A minibinder against a PemK/MazF family toxin from Carnobacterium

The starting design was a helical minibinder of 85 residues, set against a type II toxin-antitoxin system toxin of the PemK/MazF family from Carnobacterium. All structures and binding effects described here were predicted by computation, and none was measured.

Target sequence: MSPKQDDILFVNLNPTKGYEQSGFRPVVVVSNDVYNSFSSIRIIAPITNTNREFPLNVKLSDSLETTGTVICQHLRAIDTEQREAVFKEELPVETLEKILAIVPNLF

Starting design: SRRERLVAAFRSFRRDLADEGVDLEELLNPDSPAAKALQEYLKREAARNPAILTLLASGRKITVEQIENLKKIALAAIREARAQQ

The binder's Leu24, Leu27, Leu28 and Leu70 gathered around Phe38, on a short target helix. Its fourth helix, including Pro50 to Leu56, lay across the target's Tyr35, Ile43, Leu75, Val103 and Phe107. The following loop added polar links: the binder's Ser58 hydrogen-bonded to the target's Gln5 and Asn32, and its Arg60 formed a salt bridge with the target's Asp6.

The first mutation, N69S, shortened an asparagine in the binder's fifth helix that had no steady contact with the target. The mutant ranked far worse and could not be placed on the target with confidence. The contacts did not explain this, though Asn69 may have supported the binder's own fold.

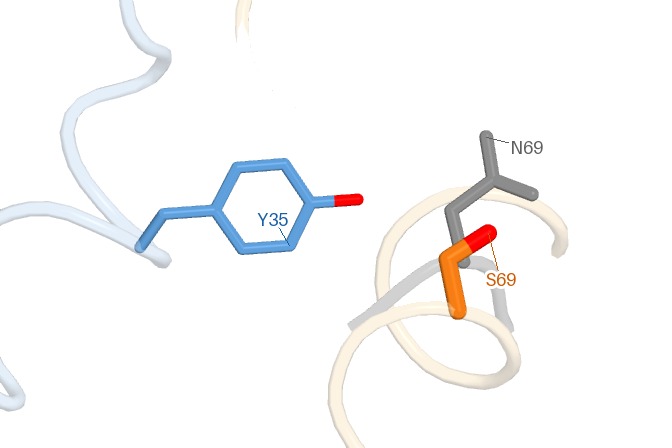
N69S beside the target's Tyr35, with the old side chain gray, the new one orange and target residues blue. Each close-up shows one of several predicted models, with close polar atoms joined by dashes; the text follows the consensus of the predictions, so the two can differ.

L56W enlarged a leucine that rested on the target's Tyr35 and used its backbone to hydrogen-bond with the target's Asn32. This was a far poorer predicted binder, with no reliable pose. The fused rings of tryptophan may have been too bulky to fit while the backbone stayed within reach of Asn32.

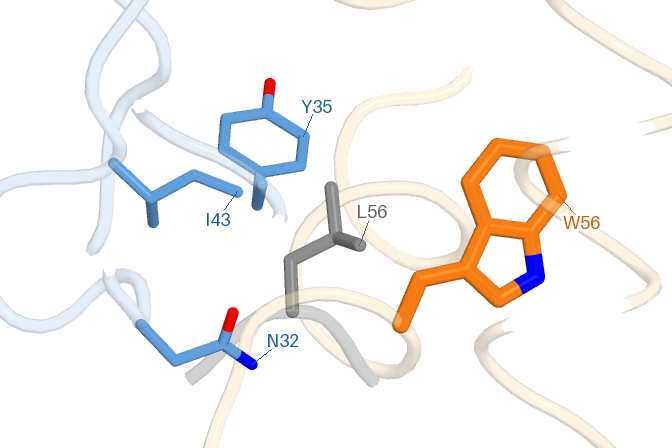
L56W with the target's Asn32, Tyr35 and Ile43.

In the binder's loop, Ala57 touched the target's Val30, and A57T gave it a branched side chain bearing a hydroxyl. The mutant ranked worse. Thr57 reached the target's Ile43 as well as Val30, but neighbors shifted, and the binder's Ala51 and Thr54 lost the target's Phe107 and Val103, respectively. The hydroxyl probably sat poorly among hydrocarbon side chains that could not replace its hydrogen bonds to water.

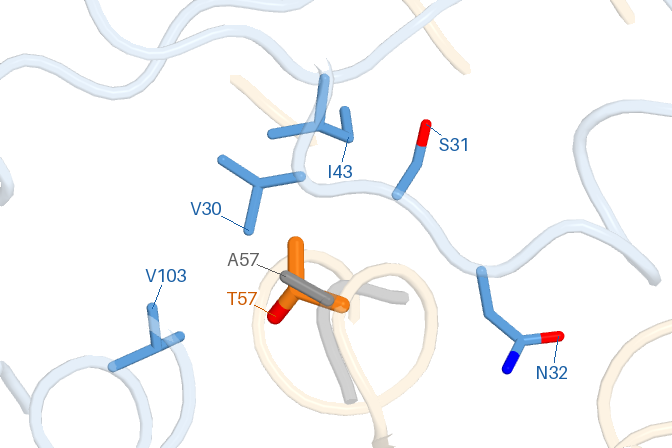
A57T with the target's Val30, Ser31, Asn32, Ile43 and Val103.

A57V replaced the same alanine, next to the target's Val30, with valine. It was a better predicted binder and became the best design so far. Val57 contacted the target's Val30, Ile43 and Val103. Valine has nearly the shape of threonine with a methyl in place of the hydroxyl, so the pair suggested that this hollow welcomed extra volume provided it was nonpolar.

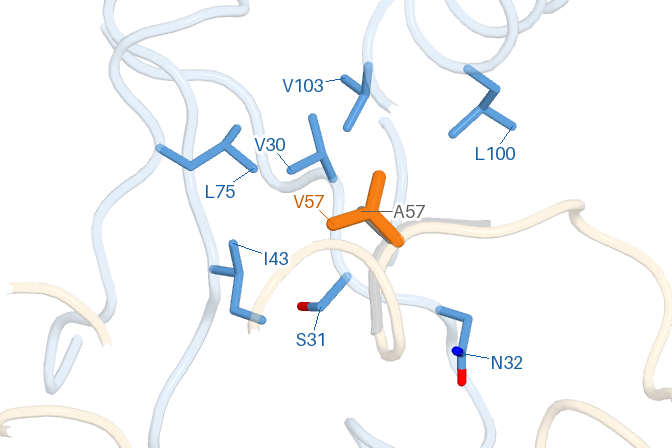
A57V among the target's Val30, Ser31, Asn32, Ile43, Leu75, Leu100 and Val103.

On that background, Q66L removed the amide of a fifth-helix glutamine lying against the target's Asn32 and Val34. The result ranked worse. Leu66 kept both contacts and the binder's Gly59 gained a backbone hydrogen bond to Asn32, but its Leu56 lost one, and its Phe10 and Leu70 left the target's Phe38. Glutamine may have been the better neighbor for the polar groups around Asn32.

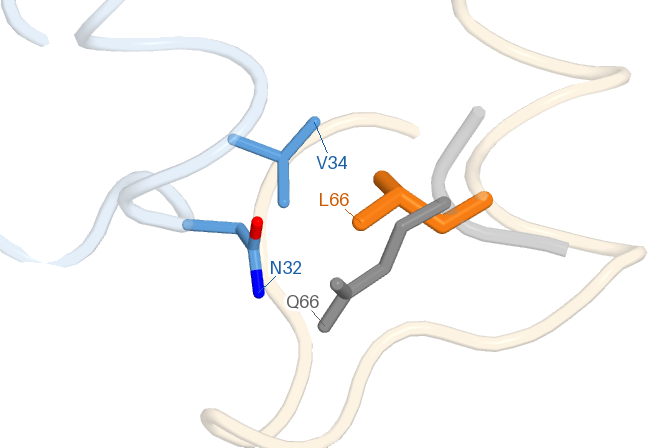
Q66L with the target's Asn32 and Val34.

The next mutant combined L24F, L53E and L56A. Of these binder leucines, Leu24 had touched the target's Phe38, Leu53 its Ile43 and Leu75, and Leu56 its Asn32, Tyr35 and Ile43. The combination ranked far worse, and its position on the target was uncertain. Putting a charge on a nonpolar patch and trimming away a leucine were both plausible costs, but neither could be separated from the added ring at position 24.

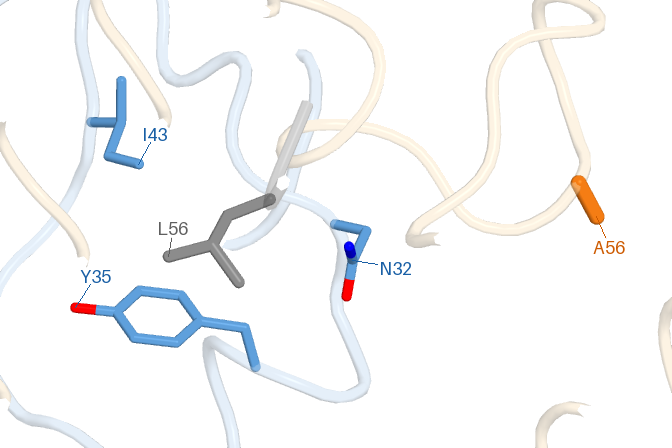
L56A, laid onto the earlier design's pose, with the target's Asn32, Tyr35 and Ile43.

P50V changed the proline near the start of the binder's fourth helix, where it met the target's Phe107. A far poorer predicted binder resulted, again without a trustworthy pose. Valine is also nonpolar, so the loss may have involved proline's ring, which restricts the backbone and often helps to start a helix.

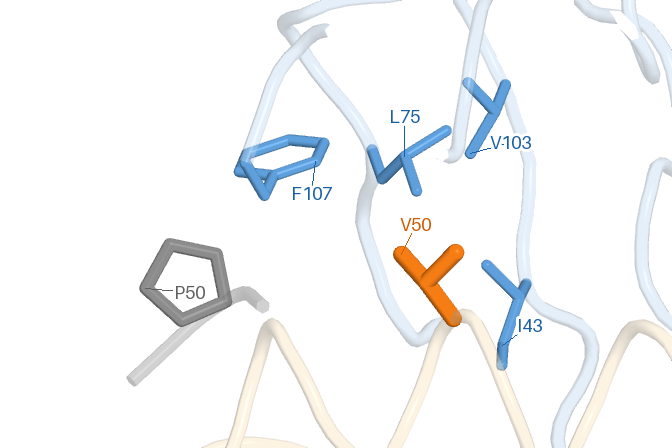
P50V, laid onto the earlier design's pose, with the target's Ile43, Leu75, Val103 and Phe107.

One turn along, the binder's Thr54 sat against the target's Val103 and Phe107, and T54Q lengthened it. This mutant ranked worse. Gln54 retained both contacts and even hydrogen-bonded to the target backbone at Val103 and Pro104. Those bonds may not have repaid the cost of immobilizing a long polar side chain and stripping it of water where compact threonine had fitted.

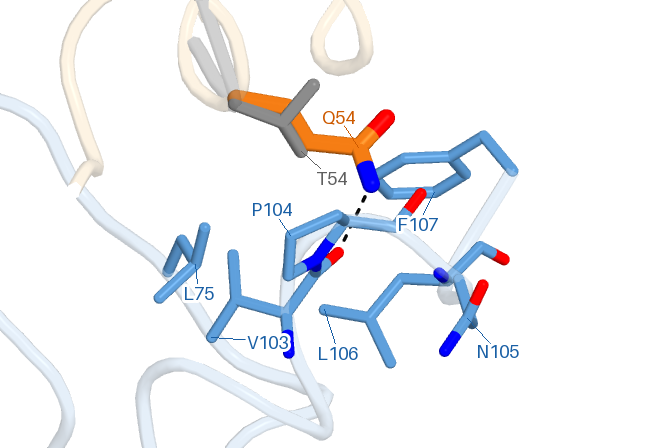
T54Q with the target's Leu75, Val103, Pro104, Asn105, Leu106 and Phe107.

L28I, L38F and G59N were then made together. The binder's Leu28 had leaned on the target's Phe38, its Leu38 had grazed Phe38 and Ser39, and its Gly59 had only brushed Gln5, Asn32 and Leu100. The mutant ranked far worse, leaving no dependable model of the complex. Crowding around Phe38 or the loss of a flexible loop glycine might have been responsible, but no mutation could be singled out.

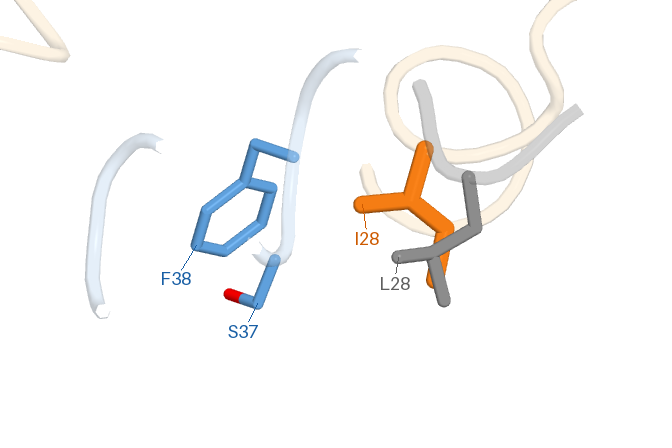
L28I with the target's Ser37 and Phe38.

I62T put a smaller, more polar residue at a binder loop position touching the target's Val34. It ranked better and joined A57V in the best design so far. Thr62 still touched Val34, while the binder's Gln66 no longer did. The contacts gave no clear reason for the gain, although a partly exposed position could suit threonine, with its methyl toward Val34 and its hydroxyl in water.

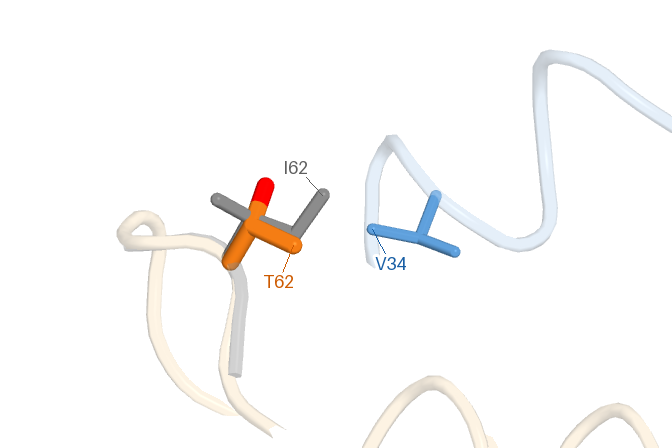
I62T with the target's Val34.

T54E returned to the binder threonine beside the target's Val103 and Phe107, this time introducing a negative charge. The mutant was a far poorer predicted binder. Glu54 lay against those residues and the target's Pro104 without the hydrogen bonds that glutamine had made, and the binder's Gln66 displaced Thr62 as the contact to the target's Val34. Both replacements at position 54 suggested that long polar side chains were unwelcome, and an unpaired charge especially so.

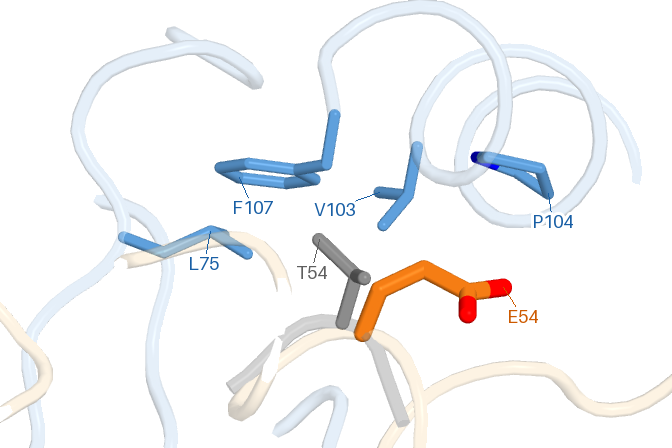
T54E with the target's Leu75, Val103, Pro104 and Phe107.

Another mutant carried L24I, A51S and L53Y, at binder positions that had contacted the target's Phe38, Phe107 and Ile43, respectively. It ranked worse. All these contacts survived, and Tyr53 extended to the target's Leu75, Arg76 and Ala77. The wider footprint thus brought no net gain, perhaps because of new hydroxyls near nonpolar surface or the altered branching at position 24; the effects were not isolated.

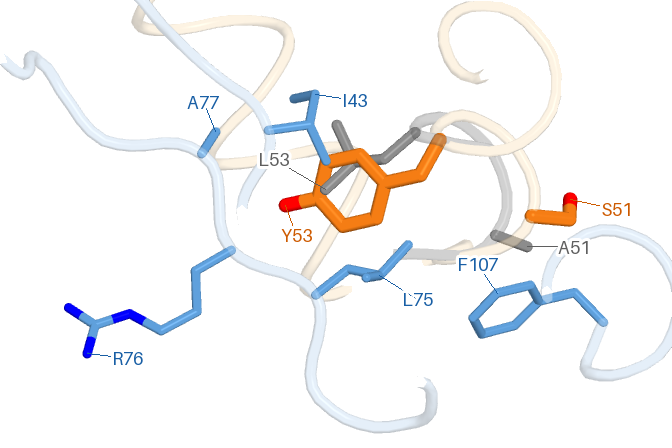
L53Y and A51S with the target's Ile43, Leu75, Arg76, Ala77 and Phe107.

P50E, L55H and Q66H came as a set. The binder's Pro50 had met the target's Phe107, while its Gln66 lay on the target's Asn32 and its Leu55 just reached that residue. Together they made a far poorer predicted binder. Glu50 stayed on Phe107 and His55 made a backbone hydrogen bond to Asn32, but His66 only skimmed the target, and the binder's Phe10, Leu42 and Ala51 lost their aromatic partners. The decline agreed with the earlier losses at positions 50 and 66, without showing which mutation mattered most.

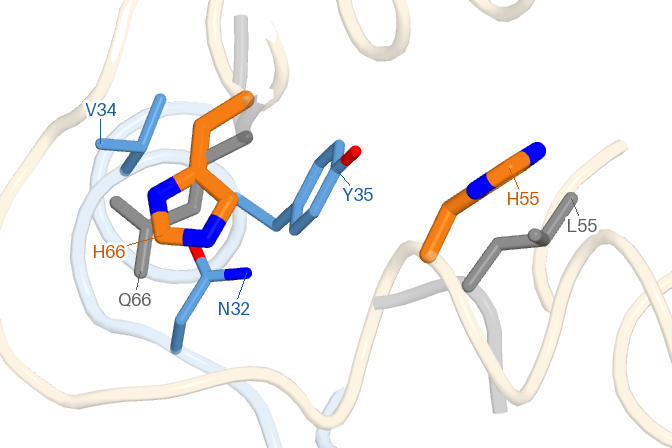
Q66H and L55H with the target's Asn32, Val34 and Tyr35.

In the binder's third helix, Q39N shortened a glutamine that hydrogen-bonded to the target's Ser40 and rested on its Ile41. The mutant ranked about the same and was not kept. Asn39 preserved both interactions and added a hydrogen bond to the target's Ser39. At this polar site, the new bond may simply have replaced one to water.

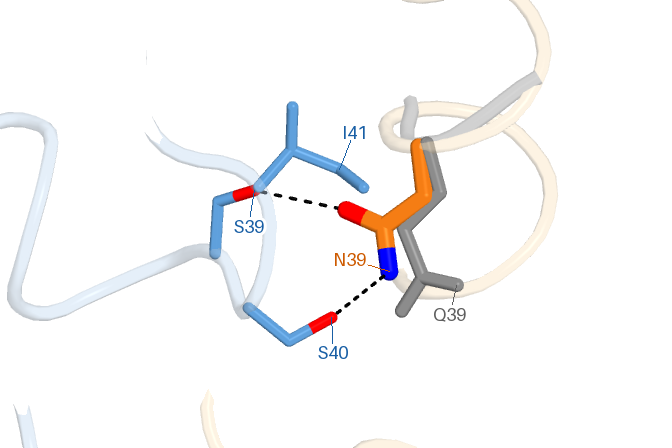
Q39N with the target's Ser39, Ser40 and Ile41.

L56F placed a phenyl ring where the binder's leucine lay on the target's Tyr35 and Ile43, with its backbone bonded to Asn32. This was a better predicted binder, and the mutation was carried forward. Phe56 maintained all those interactions, although the binder's Leu70 lost contact with Tyr35. A single ring probably filled the space beside the tyrosine more fully than leucine, without the excess bulk of tryptophan.

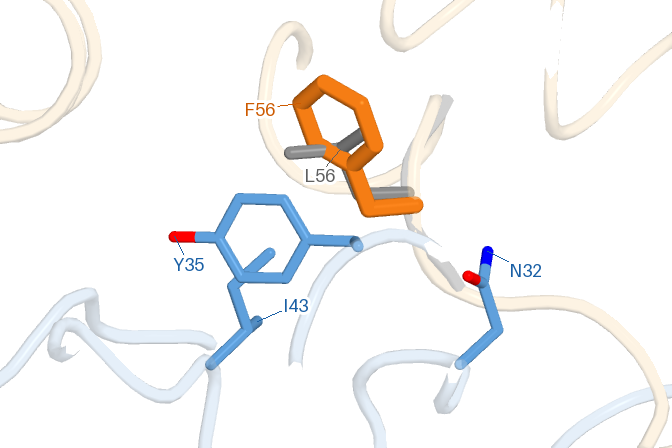
L56F with the target's Asn32, Tyr35 and Ile43.

L27M, Q39N and K61E were added to that design together. The binder's Leu27 had touched the target's Phe38, its Gln39 had engaged Ser40 and Ile41, and its Lys61 had no lasting target contact. The mutant ranked better, and all three mutations were kept. Met27 remained on Phe38, Asn39 again bonded to both target serines, and Glu61 stayed clear of the target. The binder's Leu70 gained the target's Val34 and Tyr35, and its Leu53 gained Ala77. Since Q39N alone had been neutral on the earlier background, flexible methionine or the charge reversal may have helped, but the credit could not be assigned.

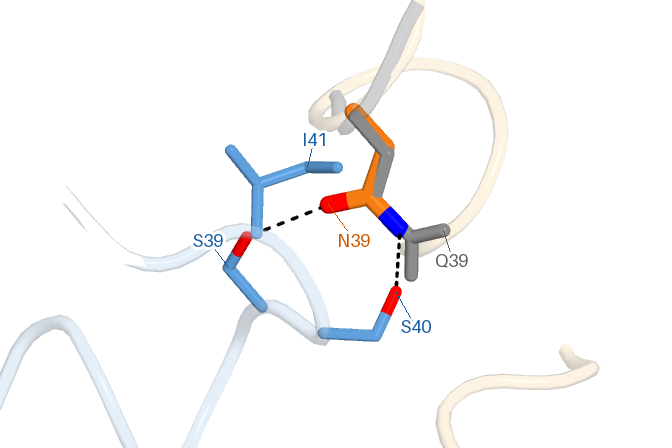
Q39N with the target's Ser39, Ser40 and Ile41.

This mutant was the best overall, carrying L27M, Q39N, L56F, A57V, K61E and I62T. It ranked far better than the starting design, and its interface was predicted with confidence.

Final design: SRRERLVAAFRSFRRDLADEGVDLEEMLNPDSPAAKALNEYLKREAARNPAILTLFVSGRETTVEQIENLKKIALAAIREARAQQ

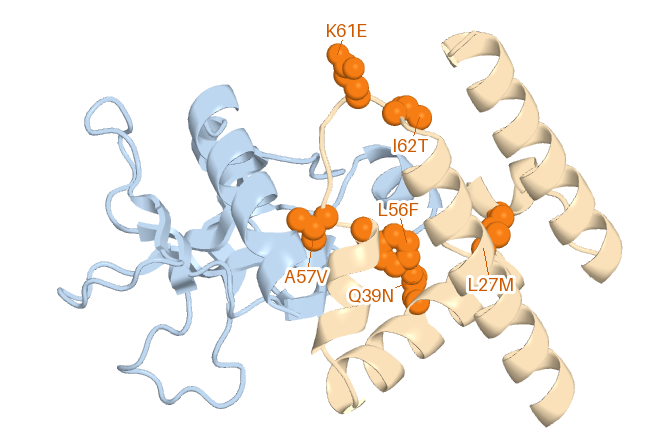
The final complex, with the target pale blue, the binder pale orange and side chains that differ from the start as orange spheres.

For this target, the predictions favored closely fitted nonpolar side chains around a polar anchor. The center was carried by binder positions 56 and 57, with phenylalanine against the target's Tyr35 and Ile43 and valine by its Val30 and Val103. Binder Leu53 and compact Thr54 extended this patch, while Leu24, Met27, Leu28 and Leu70 surrounded the target's Phe38. The anchor joined the binder's position 56 backbone and Ser58 to the target's Asn32, with binder Arg60 pairing nearby with the target's Asp6 and Glu90.

Elsewhere on the binder, the predictions favored threonine at 62, either amide at 39, and retention of Pro50, Gln66 and Asn69. They disfavored tryptophan at 56, threonine at 57, and long polar or charged side chains at 54. Extra hydrogen bonds or a broader footprint did not by themselves make a better predicted binder.